Scientist: The target is pantothenate kinase from Microlunatus, and the site is a charged surface of helices and neighbouring strands.

Target sequence: MKGDPADTVIRVQRISWPGPGADELYARAVQLVRAAGGRRRILGIAGAPASGKSTLAVELAERLGHEMPGAVAAVGMDAFHLSQAVLQRHGLVEVKGAPQTFDAIGYLRLLERIRHTDEIVYAPEFDRSIEDSIAHRIEIGPEVRLVVTEGNYLCLDADPWRAVHAALDQTWFVELDEPVRRQRLIERHLRYGRSQVEAEQRADGSDQRNAELIARSMLKPDVWIDQQP

Starting minibinder, 90 residues: MLDYGKINVDDYSNEEILEMLEEAGVIDQSELDEERLEELIDYFASQARRLAERNEGKPSRSKSDIRAGRAYLKIRFILRKKLREVEEEQ

Here is the predicted structure of the unmutated complex.
Amino acid sequence: MKGDPADTVIRVQRISWPGPGADELYARAVQLVRAAGGRRRILGIAGAPASGKSTLAVELAERLGHEMPGAVAAVGMDAFHLSQAVLQRHGLVEVKGAPQTFDAIGYLRLLERIRHTDEIVYAPEFDRSIEDSIAHRIEIGPEVRLVVTEGNYLCLDADPWRAVHAALDQTWFVELDEPVRRQRLIERHLRYGRSQVEAEQRADGSDQRNAELIARSMLKPDVWIDQQP
Amino acid sequence: MLDYGKINVDDYSNEEILEMLEEAGVIDQSELDEERLEELIDYFASQARRLAERNEGKPSRSKSDIRAGRAYLKIRFILRKKLREVEEEQ
Repeated sequence: MKGDPADTVIRVQRISWPGPGADELYARAVQLVRAAGGRRRILGIAGAPASGKSTLAVELAERLGHEMPGAVAAVGMDAFHLSQAVLQRHGLVEVKGAPQTFDAIGYLRLLERIRHTDEIVYAPEFDRSIEDSIAHRIEIGPEVRLVVTEGNYLCLDADPWRAVHAALDQTWFVELDEPVRRQRLIERHLRYGRSQVEAEQRADGSDQRNAELIARSMLKPDVWIDQQP
Repeated sequence: MLDYGKINVDDYSNEEILEMLEEAGVIDQSELDEERLEELIDYFASQARRLAERNEGKPSRSKSDIRAGRAYLKIRFILRKKLREVEEEQ
């Protein structure tokens, strides 16, 4: 039966970004806004540390906000990072950034609230200047139809992250060549005031462990993004 | 029997890494169809995950584990590039 959409083999889309692929990703996000109808939609952007997922999320939300004012908001998984004091009490400081160092259930409940109400929702935001989250810093107004969220573990096949993934309407996964990603991590740590030795230790230690854990994405994304450096 | 803990991926091109895998009997480049590539990608992803689990809770890692982890991720990336090439030729 030719022309029947039900006979089409569905493959995970692969898009290069930045470049012409940025317009294609933007068009996909616009489709999510238009499909929202009476319910908000949530786009998740996943990837290993320093993969470019935060840059993509920011650029996308800014472009959508310019062309469809008030329709889009952004919230990050990093806002649900356990505070330093909590990490200390649980002996988790040395693994900061690992899946268990986030309030994943709190994040899940926020995503569920966003999806199931038209009312205003207030969300936290991670503030780099204090290395901690500020509660209620983001206002998701009733006109918002699409929430863009990004985080390392949005495709991780382990609870509670499986439930987080299930709360997303569409998931994109950003891939970056390992040596490029490592160099970006080192440069980021240097900008945060760490020595060369400390930056390399962090990139090869906790950041690398988290990238290894993410590498087996048991929960398939809707789009694979080949990040072009 | 390739020892991934002894590979510094910064020293090799993608082609050289593929050659190393072939010389070790891990791959046969003449047989890299979609199904085989997916199996290999899953294998190296699983190796990376197991390494991360083994190092859970540790503040530092051996040089061997650092190199192995980097190699698994690099090889997975190379194989995903090849899979995209095979899919585009379909």

How do they meet?

Colleague: All structures and binding outcomes here are computed predictions, with no assay behind them. The binder's helix 2 lies against target R209, E212 and R216, the following loop reaches target D204, and helix 3 runs past target E178 and E175 toward R14. This design is the current lead.

Scientist: Where does the E34Y/G69Y mutant land relative to it?

Colleague: Far below, with no reliable pose predicted. Binder E34 in helix 2 has no lasting target contact, while G69 in helix 3 grazes target Q208 and E212. Tyrosine may not fit where glycine does, though the pair leaves the cause uncertain.

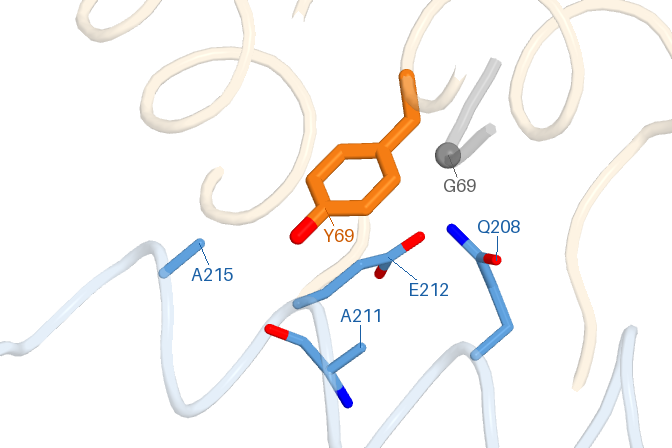
G69Y near target Q208 and E212, with the old side chain gray, the new one orange and target residues blue. In every panel, a dashed line is a polar contact in that particular model; the text goes by what most predictions agree on, which may be fewer bonds.

Scientist: Suppose I claim A52I/R61K binds better. Do you agree?

Colleague: I disagree; it is predicted to bind far worse. Binder A52 in helix 2 rests on target E212 and L213. The binder's loop residue R61 salt-bridges target E212 and hydrogen-bonds to the backbone of target D204. The mutant has no dependable pose, perhaps from isoleucine's bulk, lysine's shorter reach, or both.

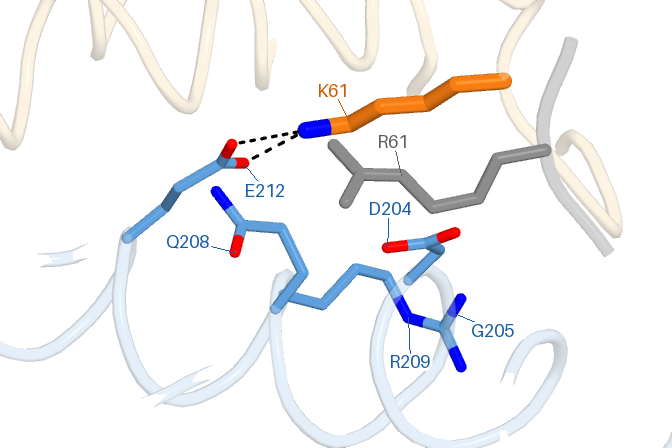
R61K beside target D204, R209 and E212.

Scientist: Is G69Y/R70Y a stronger binder?

Colleague: No, it is predicted to be far weaker. Binder R70 in helix 3 salt-bridges target E178 and lies against target R182. With the tyrosines, no convincing complex emerges. Both failed mutants carrying G69Y could suffer from crowding, but the lost arginine may matter here too.

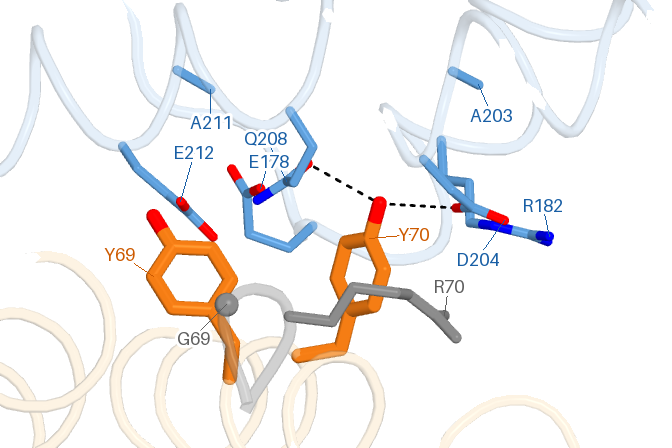
G69Y/R70Y with target E178, R182, Q208 and E212.

Scientist: Where does F77Y/L83Y land?

Colleague: On par in the predictions, so neither mutation is kept. In helix 3, binder Y77 retains phenylalanine's contacts with target L176 and D177 and adds a hydrogen bond to target D226. Binder position 83 only brushes target R14 either way. The extra bond brings no evident net gain.

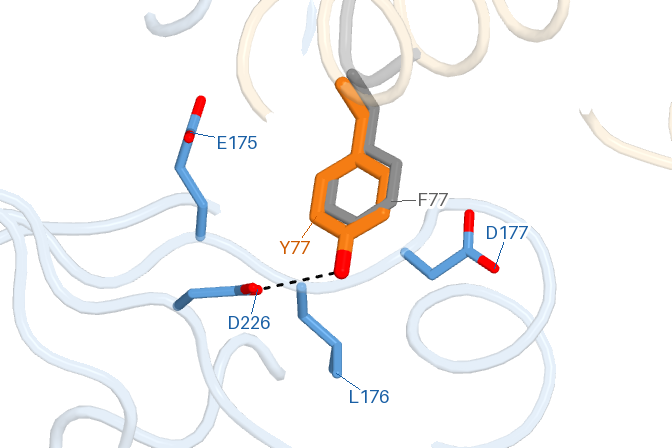
F77Y with target L176, D177 and D226.

Scientist: My claim is that R61M improves binding. Agree or disagree?

Colleague: Disagree; modelled binding is far worse, with no trustworthy pose. Methionine cannot replace the loop arginine's bonds to target E212 and D204. Together with the lysine mutant, this suggests a need for arginine's guanidinium group, which combines charge with several hydrogen-bond donors.

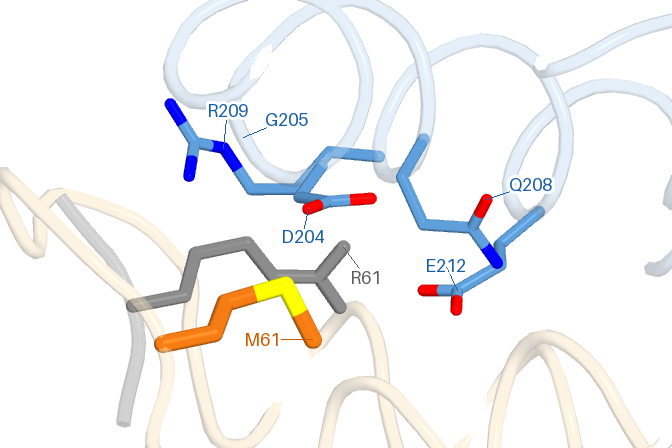
R61M near target D204, G205 and E212.

Scientist: Does R70K bind more strongly?

Colleague: No, far more weakly by prediction, and its placement is uncertain. Lysine could in principle still pair with target E178, so positive charge alone seems insufficient. Arginine's reach and shape may matter.

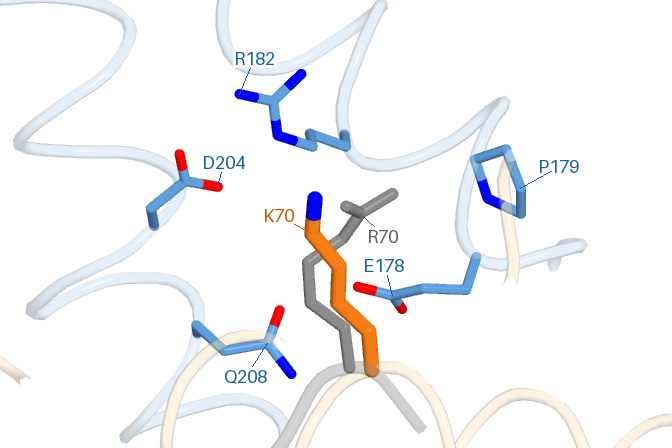
R70K beside target E178 and R182.

Scientist: How does R76F compare with the current lead?

Colleague: It is predicted to fall far below. Binder R76 in helix 3 salt-bridges target E175 and hydrogen-bonds to the backbone of target A215. Phenylalanine can do neither, and its rigid ring may fit poorly, but there is no credible pose to settle the cause.

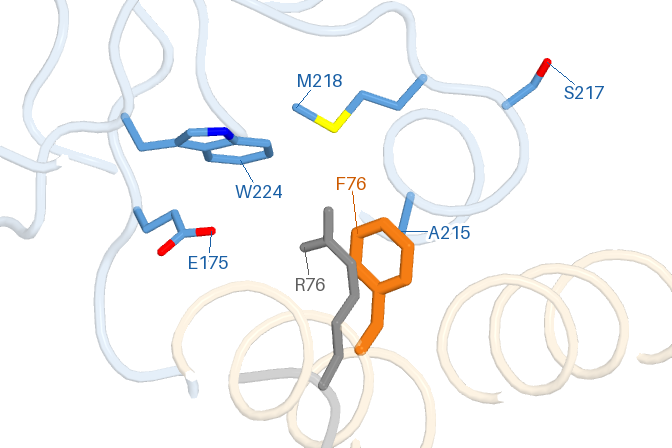
R76F with target E175 and A215.

Scientist: Would you agree that R84V is a better binder?

Colleague: No, predicted binding is about equal, so the starting design stays. Late in helix 3, valine still touches target R14 but loses arginine's salt bridge to target D226. Binder E87 also loses its bridge to target R14. Those charge pairs appear dispensable.

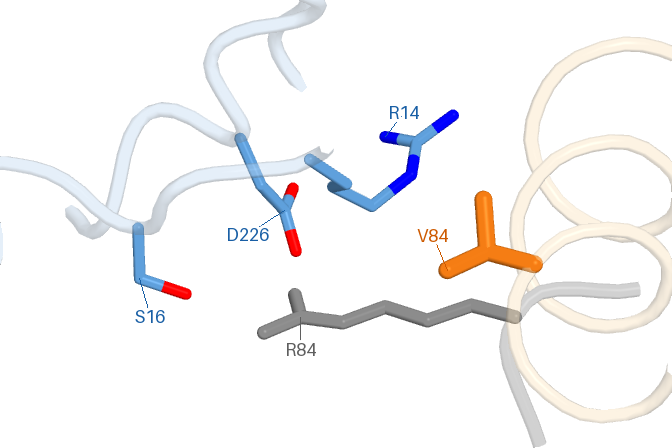
R84V near target R14 and D226.

Scientist: Is S60T/R70M stronger?

Colleague: No, it is expected to be weaker. Binder loop position 60 makes no lasting contact before or after. Binder M70 lies against target E178, R182 and Q208 without the salt bridge, and binder D10 now meets target P179. Losing the bridge may be the cost, though the contacts don't explain why this mutant fares less badly than R70K.

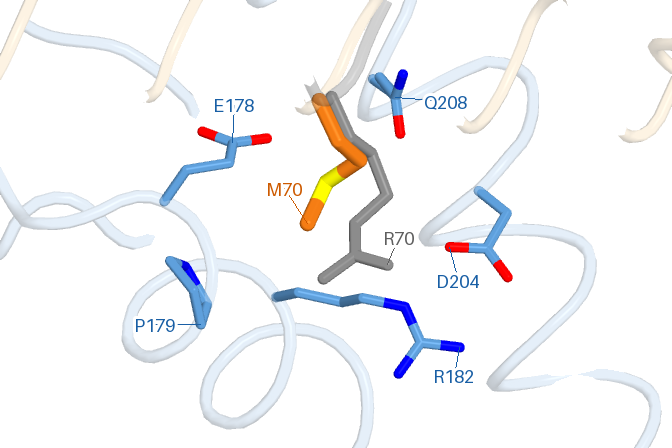
R70M with target E178, R182 and Q208.

Scientist: Where does A48K fall?

Colleague: Far below the current lead, without a reliable predicted complex. Binder A48 in helix 2 sits against target E212. Lysine would complement that charge, but there is probably too little room for it.

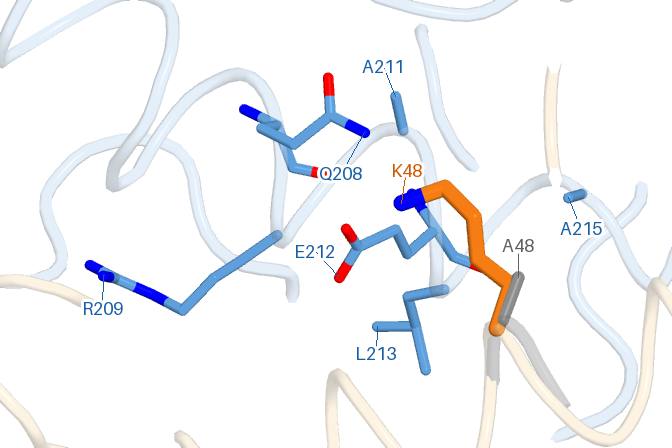
A48K laid onto the earlier design's pose, near target R209, E212 and L213.

Scientist: Say I claim R76Q binds better. Do you agree?

Colleague: I agree; it is predicted to bind far better and becomes the current lead. Glutamine gives up arginine's bonds to target E175 and A215, merely grazing the latter. Elsewhere, binder A48 and A52 leave target E212, with A48 moving onto target R216. Binder R49 trades a like-charge encounter with R216 for a hydrogen bond to its backbone, and binder R70 gains contact with target Q208. A smaller, flexible polar residue may let the helices settle in a way that neither arginine nor phenylalanine allows.

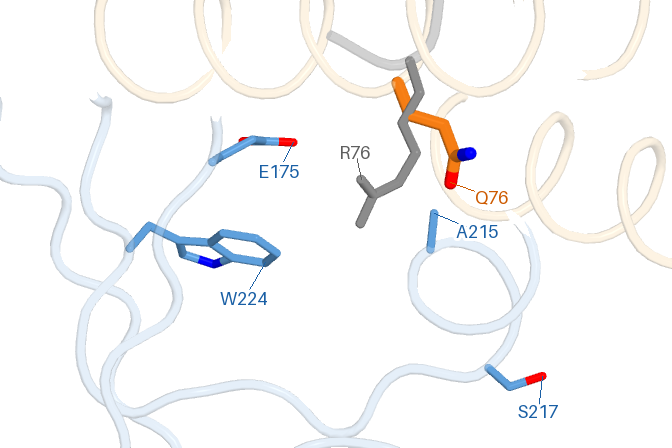
R76Q beside target E175 and A215.

Scientist: Does adding L73H strengthen binding?

Colleague: No, predicted binding is far weaker, with no clear pose. Binder L73 in helix 3 nestles against target E178, A211 and E212. Leucine probably suits the alanine and the glutamates' carbon stems better than a polar ring does.

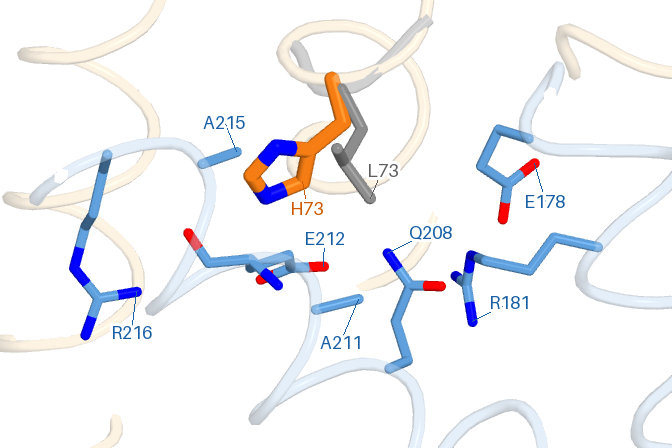
L73H laid onto the earlier design's pose, among target E178, A211 and E212.

Scientist: Where does P59W land?

Colleague: Far below the current lead, as modelled. The binder's loop proline only skims target R209. Tryptophan reaches target E94, and its backbone hydrogen-bonds to R209, while binder A48 loses target R216. Proline's rigidity may be worth more than the new contacts.

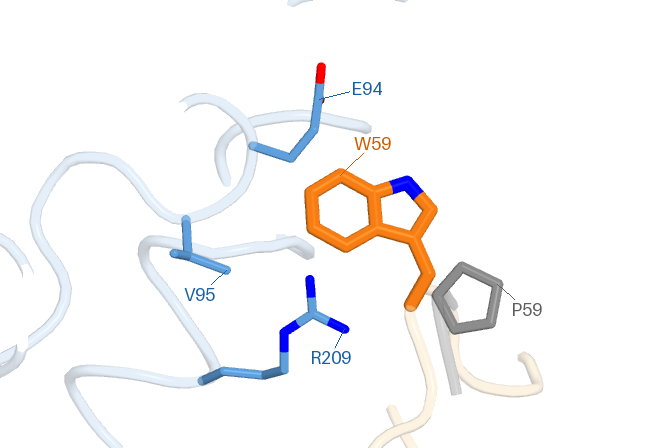
P59W with target E94, V95 and R209.

Scientist: I propose that Y43E/F77Y binds better. Agree or disagree?

Colleague: Agree; predicted binding improves, and both mutations join R76Q in the current lead. Binder position 43 in helix 2 has no persistent target contact in either form. Binder Y77 keeps target E175, L176 and D177 and again hydrogen-bonds to D226, while binder R61 stops packing against target R209. Since F77Y/L83Y is neutral in the starting design, tyrosine alone cannot take the credit.

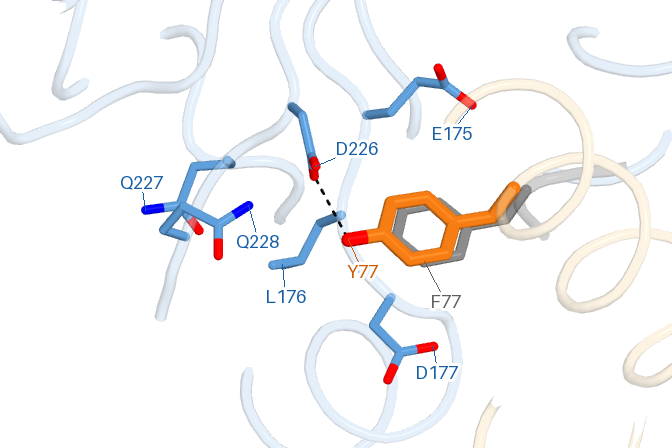
F77Y near target E175, L176, D177 and D226.

Scientist: Is R84M a stronger binder?

Colleague: Yes, it is predicted to be stronger, and it is kept. Binder R84 touches target R14 and hydrogen-bonds to S16, whereas methionine lies against target Q13, V223 and W224. The pose shifts: binder R70 gains a salt bridge to target D204 but nears the like charge of target R181, and binder R49 loses its bond to target R216. Methionine plausibly reaches a nonpolar patch beyond valine's range, although the two mutants have different backgrounds.

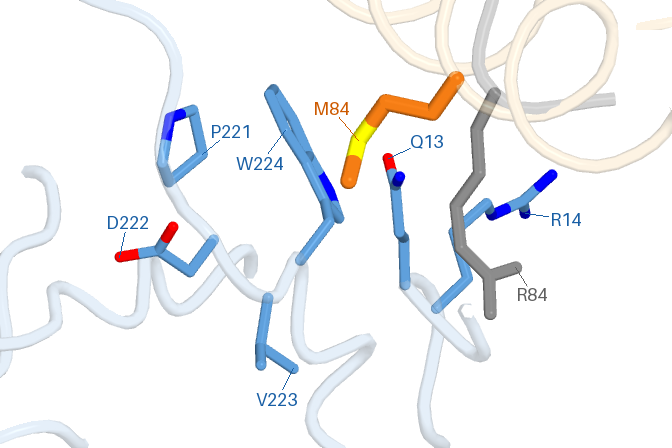
R84M with the old binder laid onto the new pose, near target Q13, V223 and W224.

Scientist: Which design is best overall?

Colleague: Y43E/R76Q/F77Y/R84M, which has a confidently modelled interface and is predicted to bind far better than the start.

Final sequence: MLDYGKINVDDYSNEEILEMLEEAGVIDQSELDEERLEELIDEFASQARRLAERNEGKPSRSKSDIRAGRAYLKIQYILRKKLMEVEEEQ

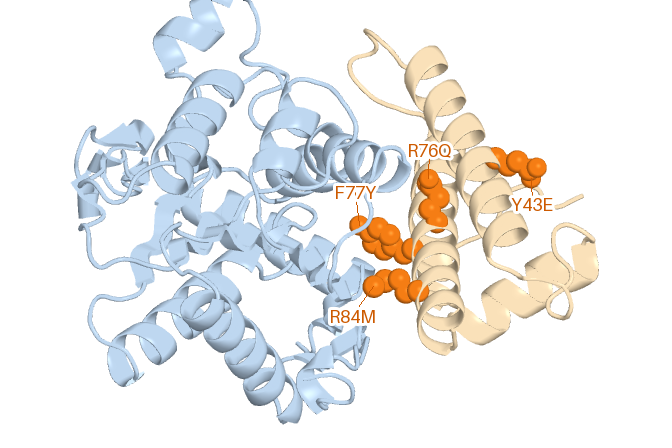
The final complex, with the target pale blue, the binder pale orange and side chains that differ from the start as orange spheres.

Scientist: What does this target want from a binder?

Colleague: The predictions favor arginines at binder positions 61 and 70, paired in the final pose with target E212 and D204, and leucine at 73 against target A211. Further along helix 3, they favor an aromatic at 77 and a flexible nonpolar chain at 84, both ending up against target W224. Around these, binder K81 bridges to target E175 and D226, binder E85 to target R14, and binder E87 to target K220.

They also favor modest size: glutamine at binder position 76 and alanine at 48, both against target R216, and probably glycine at 69. They disfavor large side chains at those positions, histidine at 73, tryptophan for the loop proline, and lysine as a stand-in for the key arginines. Overall fit appears to count for more than keeping every salt bridge.